# Fitting a minibinder to a Clostridium macro domain-containing protein

This site on a Clostridium macro domain-containing protein places hydrophobic side chains beside acidic ones and polar loops. A binder must cover the nonpolar surface while compensating the polar groups that lose contact with water.

Target sequence: MELIEKKMNLFEVDDKYYLAHCISADCTTDSRSMGRGIVVEFNKRFDMKNKIREFYGKTTVKIGDVALIGRVFNLITKGKYYGKPTYLSFSIMLEELKSQVVENNIKYLAIPKIGCGLDRLSWGRVREMIKETFQDVDIKILVCSL

Starting minibinder, 77 residues: SRRERYRKRRERLRRVAKRFYDEEQQRQIDAAFEQYQKFAENGQEEAGEQYVRRALGRFVSEADLQALIDFFSSPNQ

Predicted structure:
């Protein structure tokens, strides 16, 4: 795997890149979910909140799940929109993301500094967790920040 | 199959637990979810969850317990 960090707009990457963002398990049950941070842009551009609701239907959304919709990975890292992930819950999610990346033969993934900002995890630690989890995967991971 | 899904989940759980817990704690986590599987296979999922919380609650936070249980009990993972 290769991980590159660039100062650039995530939504301006080449269309070959799959995208990812972190959301909460209450994304289908609480109207206040997905209301702050980069998830707002994902919803504006991809109608993501409605698409997630359609994807899950009546199925309970659980911490650690990953929902691939189009080219967007929706990463379930916490229970409530106002909560925070733990490094353990994030690690569980990363293992599921890896499994789906391999299963779908995905070679290009562009992400923000997931788990950071509002979610308050350390980027340095999250970056090392990503490197460890994906070390045996043939993938290019582009980390976009502004 | 259900047994194959549980076996894969235990393998993934071991990889995750290795990052956060020492070898004795890793054994306790693995044993707790082995017992959970027995409860779940007998239709006793709620009792299995209670067992895991009692077995691991001394060193696993409630938030992390919920994440581990969610992962292991998911019908779709």
């Amino acid at each position: 795997m290769e991980l590159i960090e660039k100062k650039m707009n995530l939504f301006e990457v080449d269309d070959k890149y799959y995208l990812a963002h972190c959301i909460s398990a209450d994304c289908t049950t609480d109207s206040r979910s997905m209301g702050r941070g980069i998830v707002v842009e994902f919803n504006k551009r991809f109608d993501m909140k409605n698409k997630i609701r359609e994807f899950y239907g009546k199925t309970t959304v659980k911490i650690g799940d990953v929902a691939l919709i189009g080219r967007v990975f929706n990463l379930i890292t916490k229970g409530k929109y106002y909560g925070k992930p733990t490094y353990l819950s994030f690690s569980i999610m990363l293992e599921e993301l890896k499994s789906q990346v391999v299963e779908n033969n995905i070679k290009y993934l562009a992400i923000p500094k997931i788990g950071c900002g509002l979610d308050r995890l350390s980027w340095g630690r999250v970056r090392e967790m990503i490197k460890e989890t994906f070390q045996d995967v043939d993938i290019k991971i582009l980390v976009c920040s502004l | 199959s259900r047994r194959e899904r549980y076996r894969k989940r235990r393998e993934r759980l071991r990889r995750v637990a290795k990052r956060f817990y020492d070898e004795e704690q890793q054994r306790q986590i693995d044993a707790a979810f082995e017992q959970y599987q027995k409860f779940a296979e007998n239709g006793q999922e709620e009792a299995g969850e209670q067992y895991v919380r009692r077995a691991l609650g001394r060193f696993v936070s409630e938030a992390d317990l919920q994440a581990l249980i969610d992962f292991f009990s998911s019908p779709n993972q």

All structures and binding outcomes described here are computed, not measured. Every edit is to the binder, and each mutant is built on the running best, initially the starting design.

## 1. Arg19 to Met

Applied to the running best, Arg19 to Met is predicted to be binding-neutral. In helix 1, arginine forms a salt bridge with target Glu132, whereas methionine only rests against it. The charge pair appears dispensable, and the edit is not kept.

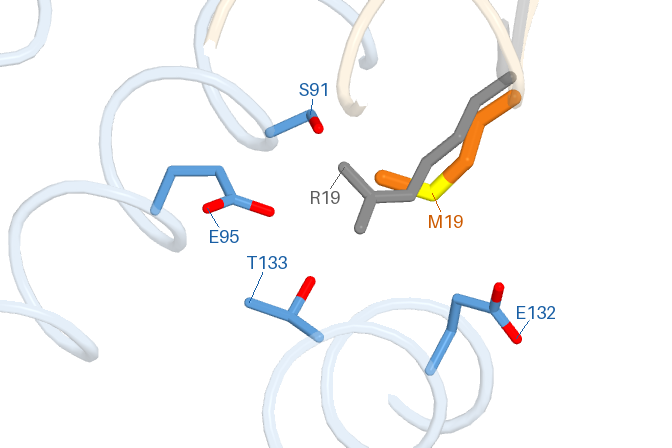
Arg19 to Met, with the old side chain gray, the new one orange, and target Ser91, Glu95, Glu132 and Thr133 blue. Only one of the repeated predictions is pictured each time, with dashes for its possible hydrogen bonds; the text counts only contacts that most of the models share.

## 2. Arg12 to Gln

The predicted effect of Arg12 to Gln on binding is strongly positive. Glutamine preserves this helix 1 position's packing against target Glu95 and replaces a salt bridge to Glu96 with a hydrogen bond. Binder Lys8 and Arg9 now pair with that glutamate, and Lys8 also bonds to target Ser99. A shorter, neutral side chain may give these cationic neighbours better access. This mutant becomes the running best.

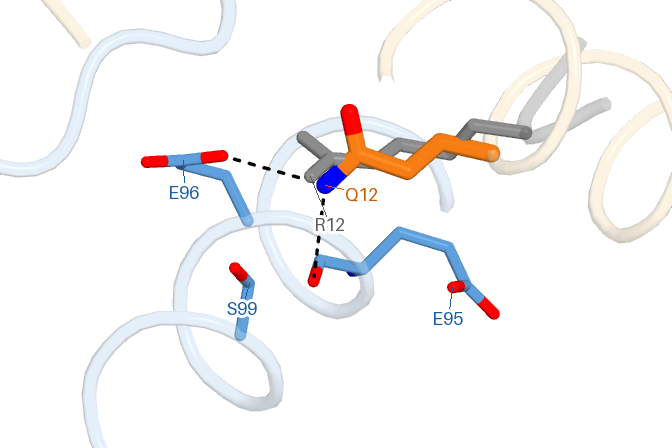
Arg12 to Gln beside target Glu95, Glu96 and Ser99.

## 3. Gln12 to Arg, Asp64 to Gly, Asn76 to Lys

Modelled binding after Gln12 to Arg, Asp64 to Gly and Asn76 to Lys is far worse than that of the running best. Arg12 reclaims target Glu96, while binder Lys8 and Arg9 lose it. Gly64 forfeits a hydrogen bond to target Thr86, and Lys76 exchanges packing and hydrogen bonds for a salt bridge to target Asp65. Each change could contribute, and none is retained.

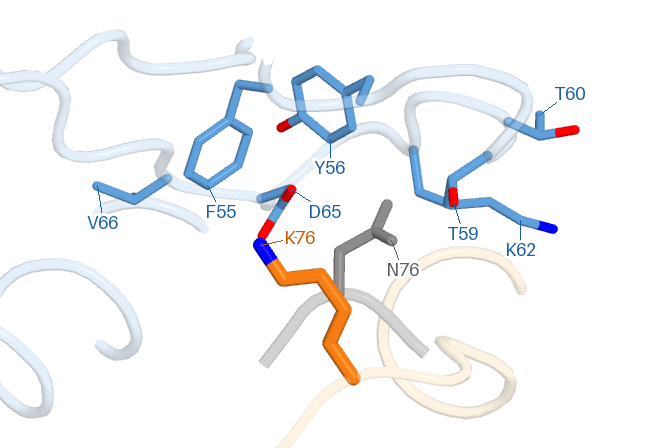
Asn76 to Lys with target Tyr56, Thr60 and Asp65.

## 4. Asp64 to Ala

With Asp64 to Ala, the binder is expected to end up binding worse. This helix 4 aspartate hydrogen-bonds to target Thr86 and lies against Thr86 and Leu88. Alanine keeps only the leucine contact, suggesting that the carboxylate provides a useful polar anchor. Asp64 stays.

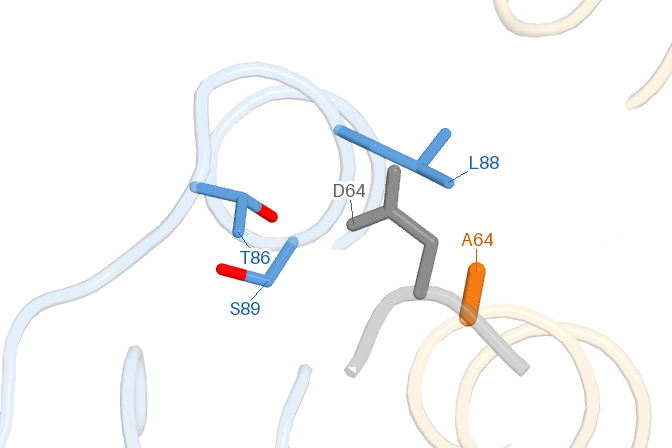
Asp64 to Ala near target Thr86, Leu88 and Ser89.

## 5. Lys8 to Arg, Pro75 to Arg, Asn76 to Asp

Applied together, Lys8 to Arg, Pro75 to Arg and Asn76 to Asp disfavor predicted binding. Arg8 retains target Glu96 but loses Glu103 and Ser99. In the binder's terminal loop, neither Arg75 nor Asp76 finds a lasting partner, the aspartate perhaps being repelled by target Asp65. The individual effects are unresolved, and the set is dropped.

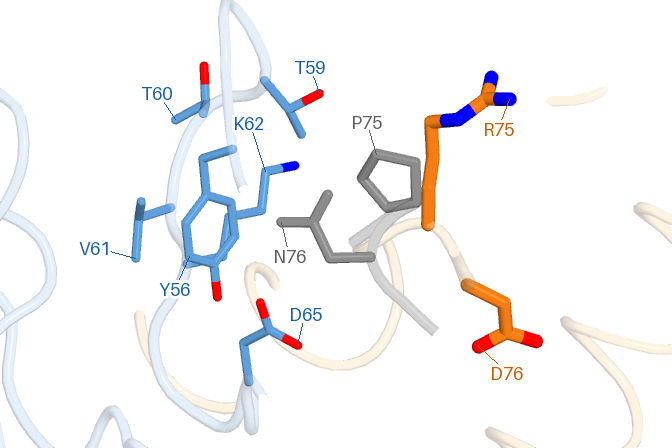
Asn76 to Asp and Pro75 to Arg with target Tyr56, Thr59 and Asp65.

## 6. Arg9 to Leu

The computed effect of Arg9 to Leu on binding is strongly negative. Leucine cannot form arginine's salt bridge to target Glu96, and binder Lys8 and Gln12 lose their bonds to it too. A nonpolar side chain probably suits this acidic region poorly. Arg9 stays.

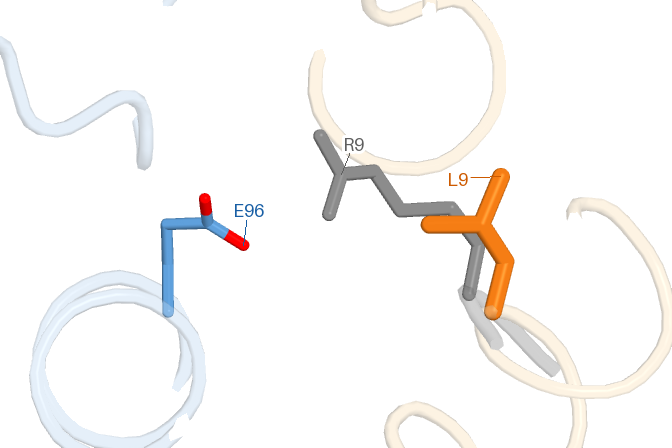
Arg9 to Leu with target Glu96.

## 7. Val16 to Tyr

Predicted binding after Val16 to Tyr is far worse than that of the running best. In helix 1, valine nestles among target Leu88, Ser91, Ile92 and Glu95. Tyrosine loses the last of these, the binder shifts, and its Lys8 and Arg9 release target Glu96. The ring seems too bulky, and valine is retained.

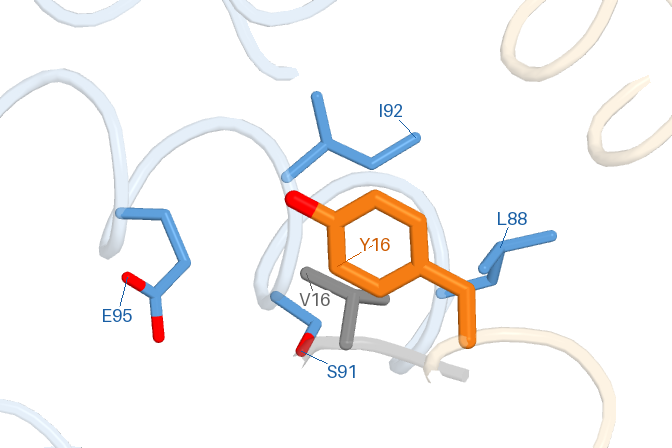
Val16 to Tyr among target Leu88, Ser91, Ile92 and Glu95.

## 8. Ala63 to Asp

As for Ala63 to Asp, the binder is modelled to bind about as well as before. Either side chain merely grazes target Thr86 from helix 4, so the added charge presumably has little to engage. The edit is not kept.

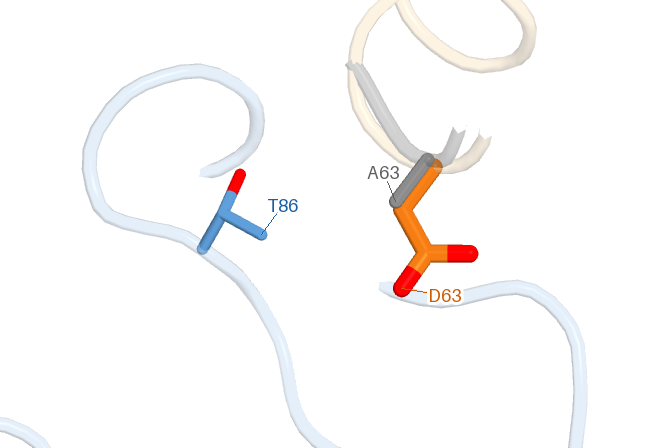
Ala63 to Asp near target Thr86.

## 9. Leu68 to Phe, Phe71 to Trp, Gln77 to Arg

Applied together, Leu68 to Phe, Phe71 to Trp and Gln77 to Arg strongly disfavor computed binding. Phe68 still meets target Leu88 and Ile92, while Trp71 trades target Gly64 and Glu96 for Glu95. Arg77 gains a salt bridge to target Asp65, but helix 1 loses contacts. The larger helix 4 side chains may crowd the interface, although no edit is isolated. All are discarded.

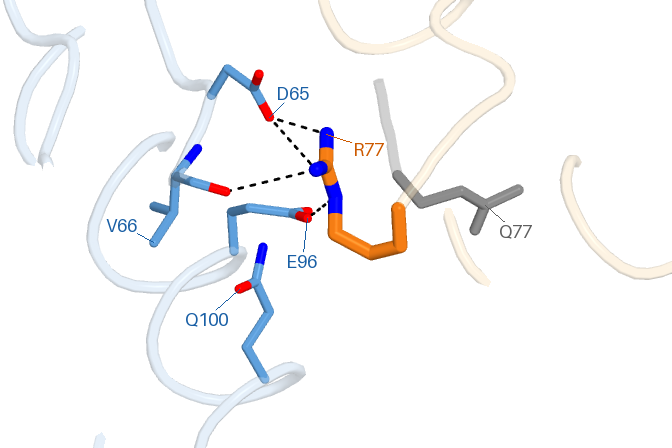
Gln77 to Arg with target Asp65, Val66, Glu96 and Gln100.

## 10. Arg19 to Tyr, Leu68 to Val, Asp70 to Trp

The joint effect of Arg19 to Tyr, Leu68 to Val and Asp70 to Trp on predicted binding is strongly negative. Tyr19 gives up salt bridges to target Glu95 and Glu132, the shorter Val68 no longer reaches target Leu88, and Trp70 lacks aspartate's hydrogen bond to the target Ile63 backbone. Polar and hydrophobic losses may add up. The running best stands.

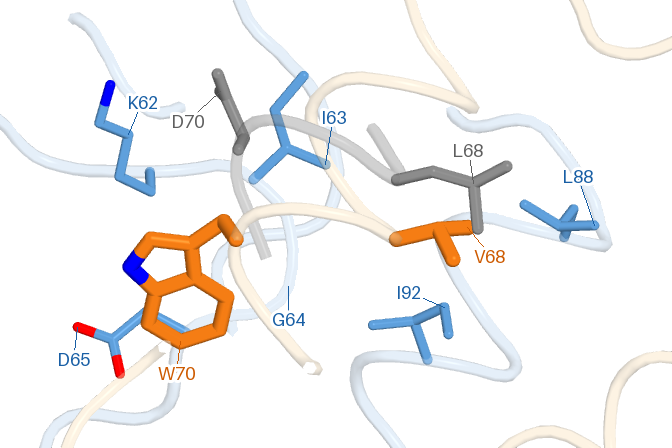
Asp70 to Trp and Leu68 to Val with target Lys62, Ile63, Leu88 and Ile92.

## 11. Leu68 to Phe, Asn76 to His, Gln77 to Tyr

Expected binding after Leu68 to Phe, Asn76 to His and Gln77 to Tyr is worse than that of the running best. Phe68 keeps leucine's partners, and Tyr77 only brushes the target. His76 bonds to target Thr59 instead of Thr60 and Asp65. Losing that aspartate may matter, as may extra bulk at binder position 68. None is carried forward.

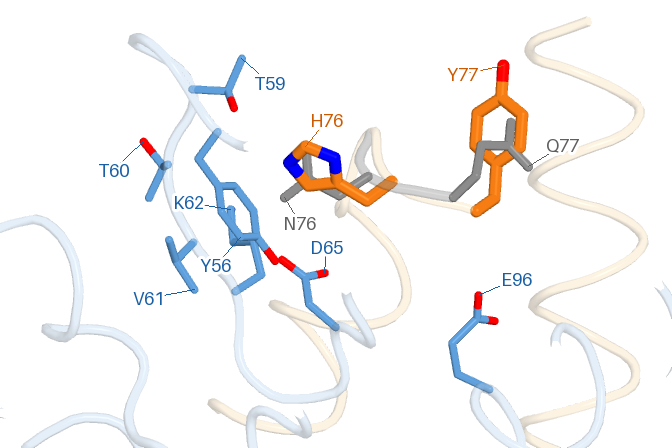
Asn76 to His and Gln77 to Tyr with target Tyr56, Thr59, Asp65 and Glu96.

## 12. Arg9 to Lys

With Arg9 to Lys, predicted binding ends up about the same. Lysine has no persistent target contact, and binder Lys8 and Gln12 lose their bonds to target Glu96. Leucine caused similar losses, so contacts alone do not explain the difference. Positive charge may help even at a distance. Arg9 remains.

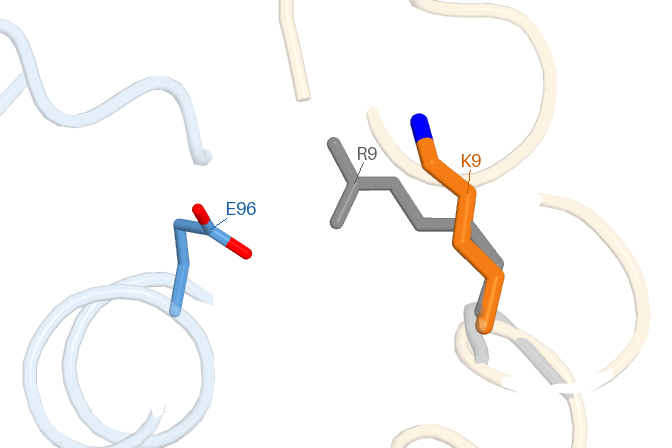
Arg9 to Lys with target Glu96.

## 13. Glu11 to Ala, Gln66 to Asp, Asn76 to Arg

Applied together, Glu11 to Ala, Gln66 to Asp and Asn76 to Arg favor predicted binding. Binder positions 11 and 66 have no lasting target partners before or after. Arg76 keeps asparagine's packing against target Tyr56 and Asp65, adds Phe55, forms a salt bridge with Asp65, and bonds to the backbone of Val66 instead of Thr60. Its reach and charge plausibly help, though the other edits could act indirectly. All three enter the running best.

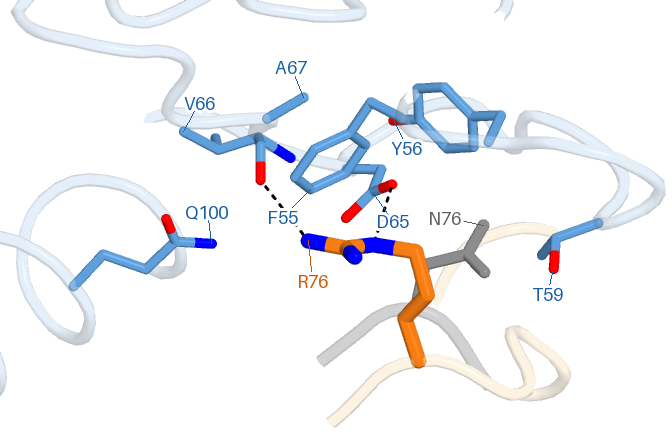
Asn76 to Arg with target Phe55, Tyr56, Asp65 and Val66.

## 14. Val16 to Ile

The modelled effect of Val16 to Ile on binding is strongly negative. Isoleucine loses valine's contact with target Leu88, and binder Lys8 and Gln12 lose their bonds to target Glu96. Together with the tyrosine result, this suggests little room for even one extra carbon. Val16 stays.

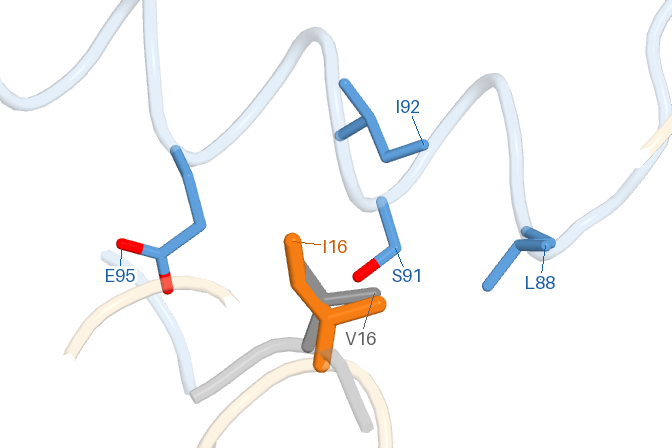
Val16 to Ile among target Leu88, Ser91, Ile92 and Glu95.

## 15. Arg19 to Ser

Computed binding after Arg19 to Ser is on par with that of the running best. A hydrogen bond to target Glu132 replaces salt bridges to Glu95 and Glu132. Possibly in compensation, binder Leu13 meets target Ile92, and binder Arg15 no longer sits near like-charged target Lys98. The edit is not kept.

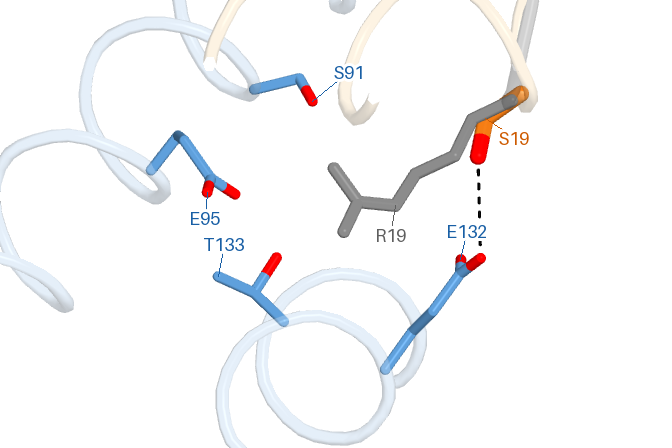
Arg19 to Ser with target Ser91, Glu95 and Glu132.

## 16. Phe71 to His

As for Phe71 to His, the binder is predicted to bind about as well as before. Histidine loses target Gly64 and Glu96 but still lies against Ile92, suggesting that a smaller ring suffices. Phe71 remains.

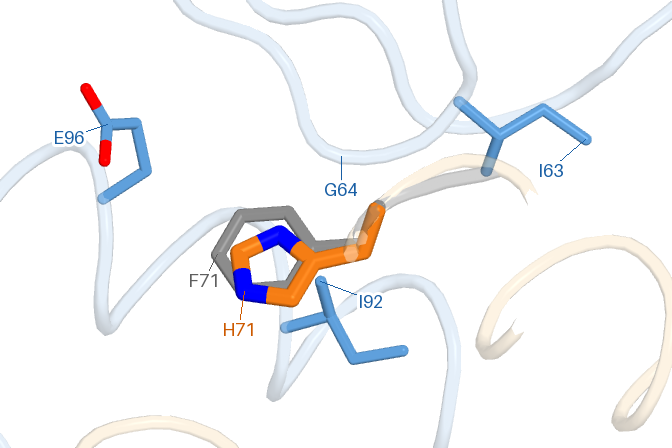
Phe71 to His with target Gly64, Ile92 and Glu96.

## The final design and the target's preferences

The overall best is mutant 13, predicted to bind far better than the starting design. It carries Glu11 to Ala, Arg12 to Gln, Gln66 to Asp and Asn76 to Arg.

Final sequence: SRRERYRKRRAQLRRVAKRFYDEEQQRQIDAAFEQYQKFAENGQEEAGEQYVRRALGRFVSEADLDALIDFFSSPRQ

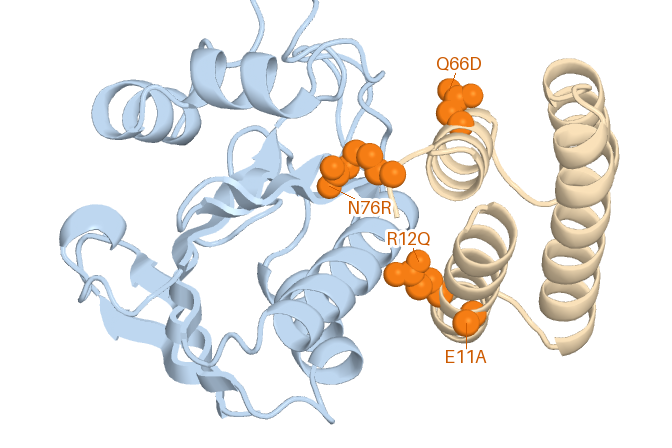
The final complex, with the target pale blue, the binder pale orange, and side chains that differ from the start as orange spheres.

The predictions favor a closely fitted hydrophobic centre, with binder Val16, Phe20, Leu68 and Phe71 covering the patch around target Leu88 and Ile92. Toward target Glu96, they favor glutamine over arginine at binder position 12 and a positive side chain at position 9. Binder Asp64 supplies a useful hydrogen bond to target Thr86. Arginine at binder position 76 appears to suit target Asp65 and the nearby aromatic rings, although it is tested only in combination.

Binder positions 19, 63 and 71 tolerate some substitution. The changes to avoid, according to the predictions, are enlarging Val16, making position 9 nonpolar and truncating Asp64. Less certainly, the combined edits argue against resizing Leu68, introducing tryptophan at 70 or 71, and placing an acid at 76.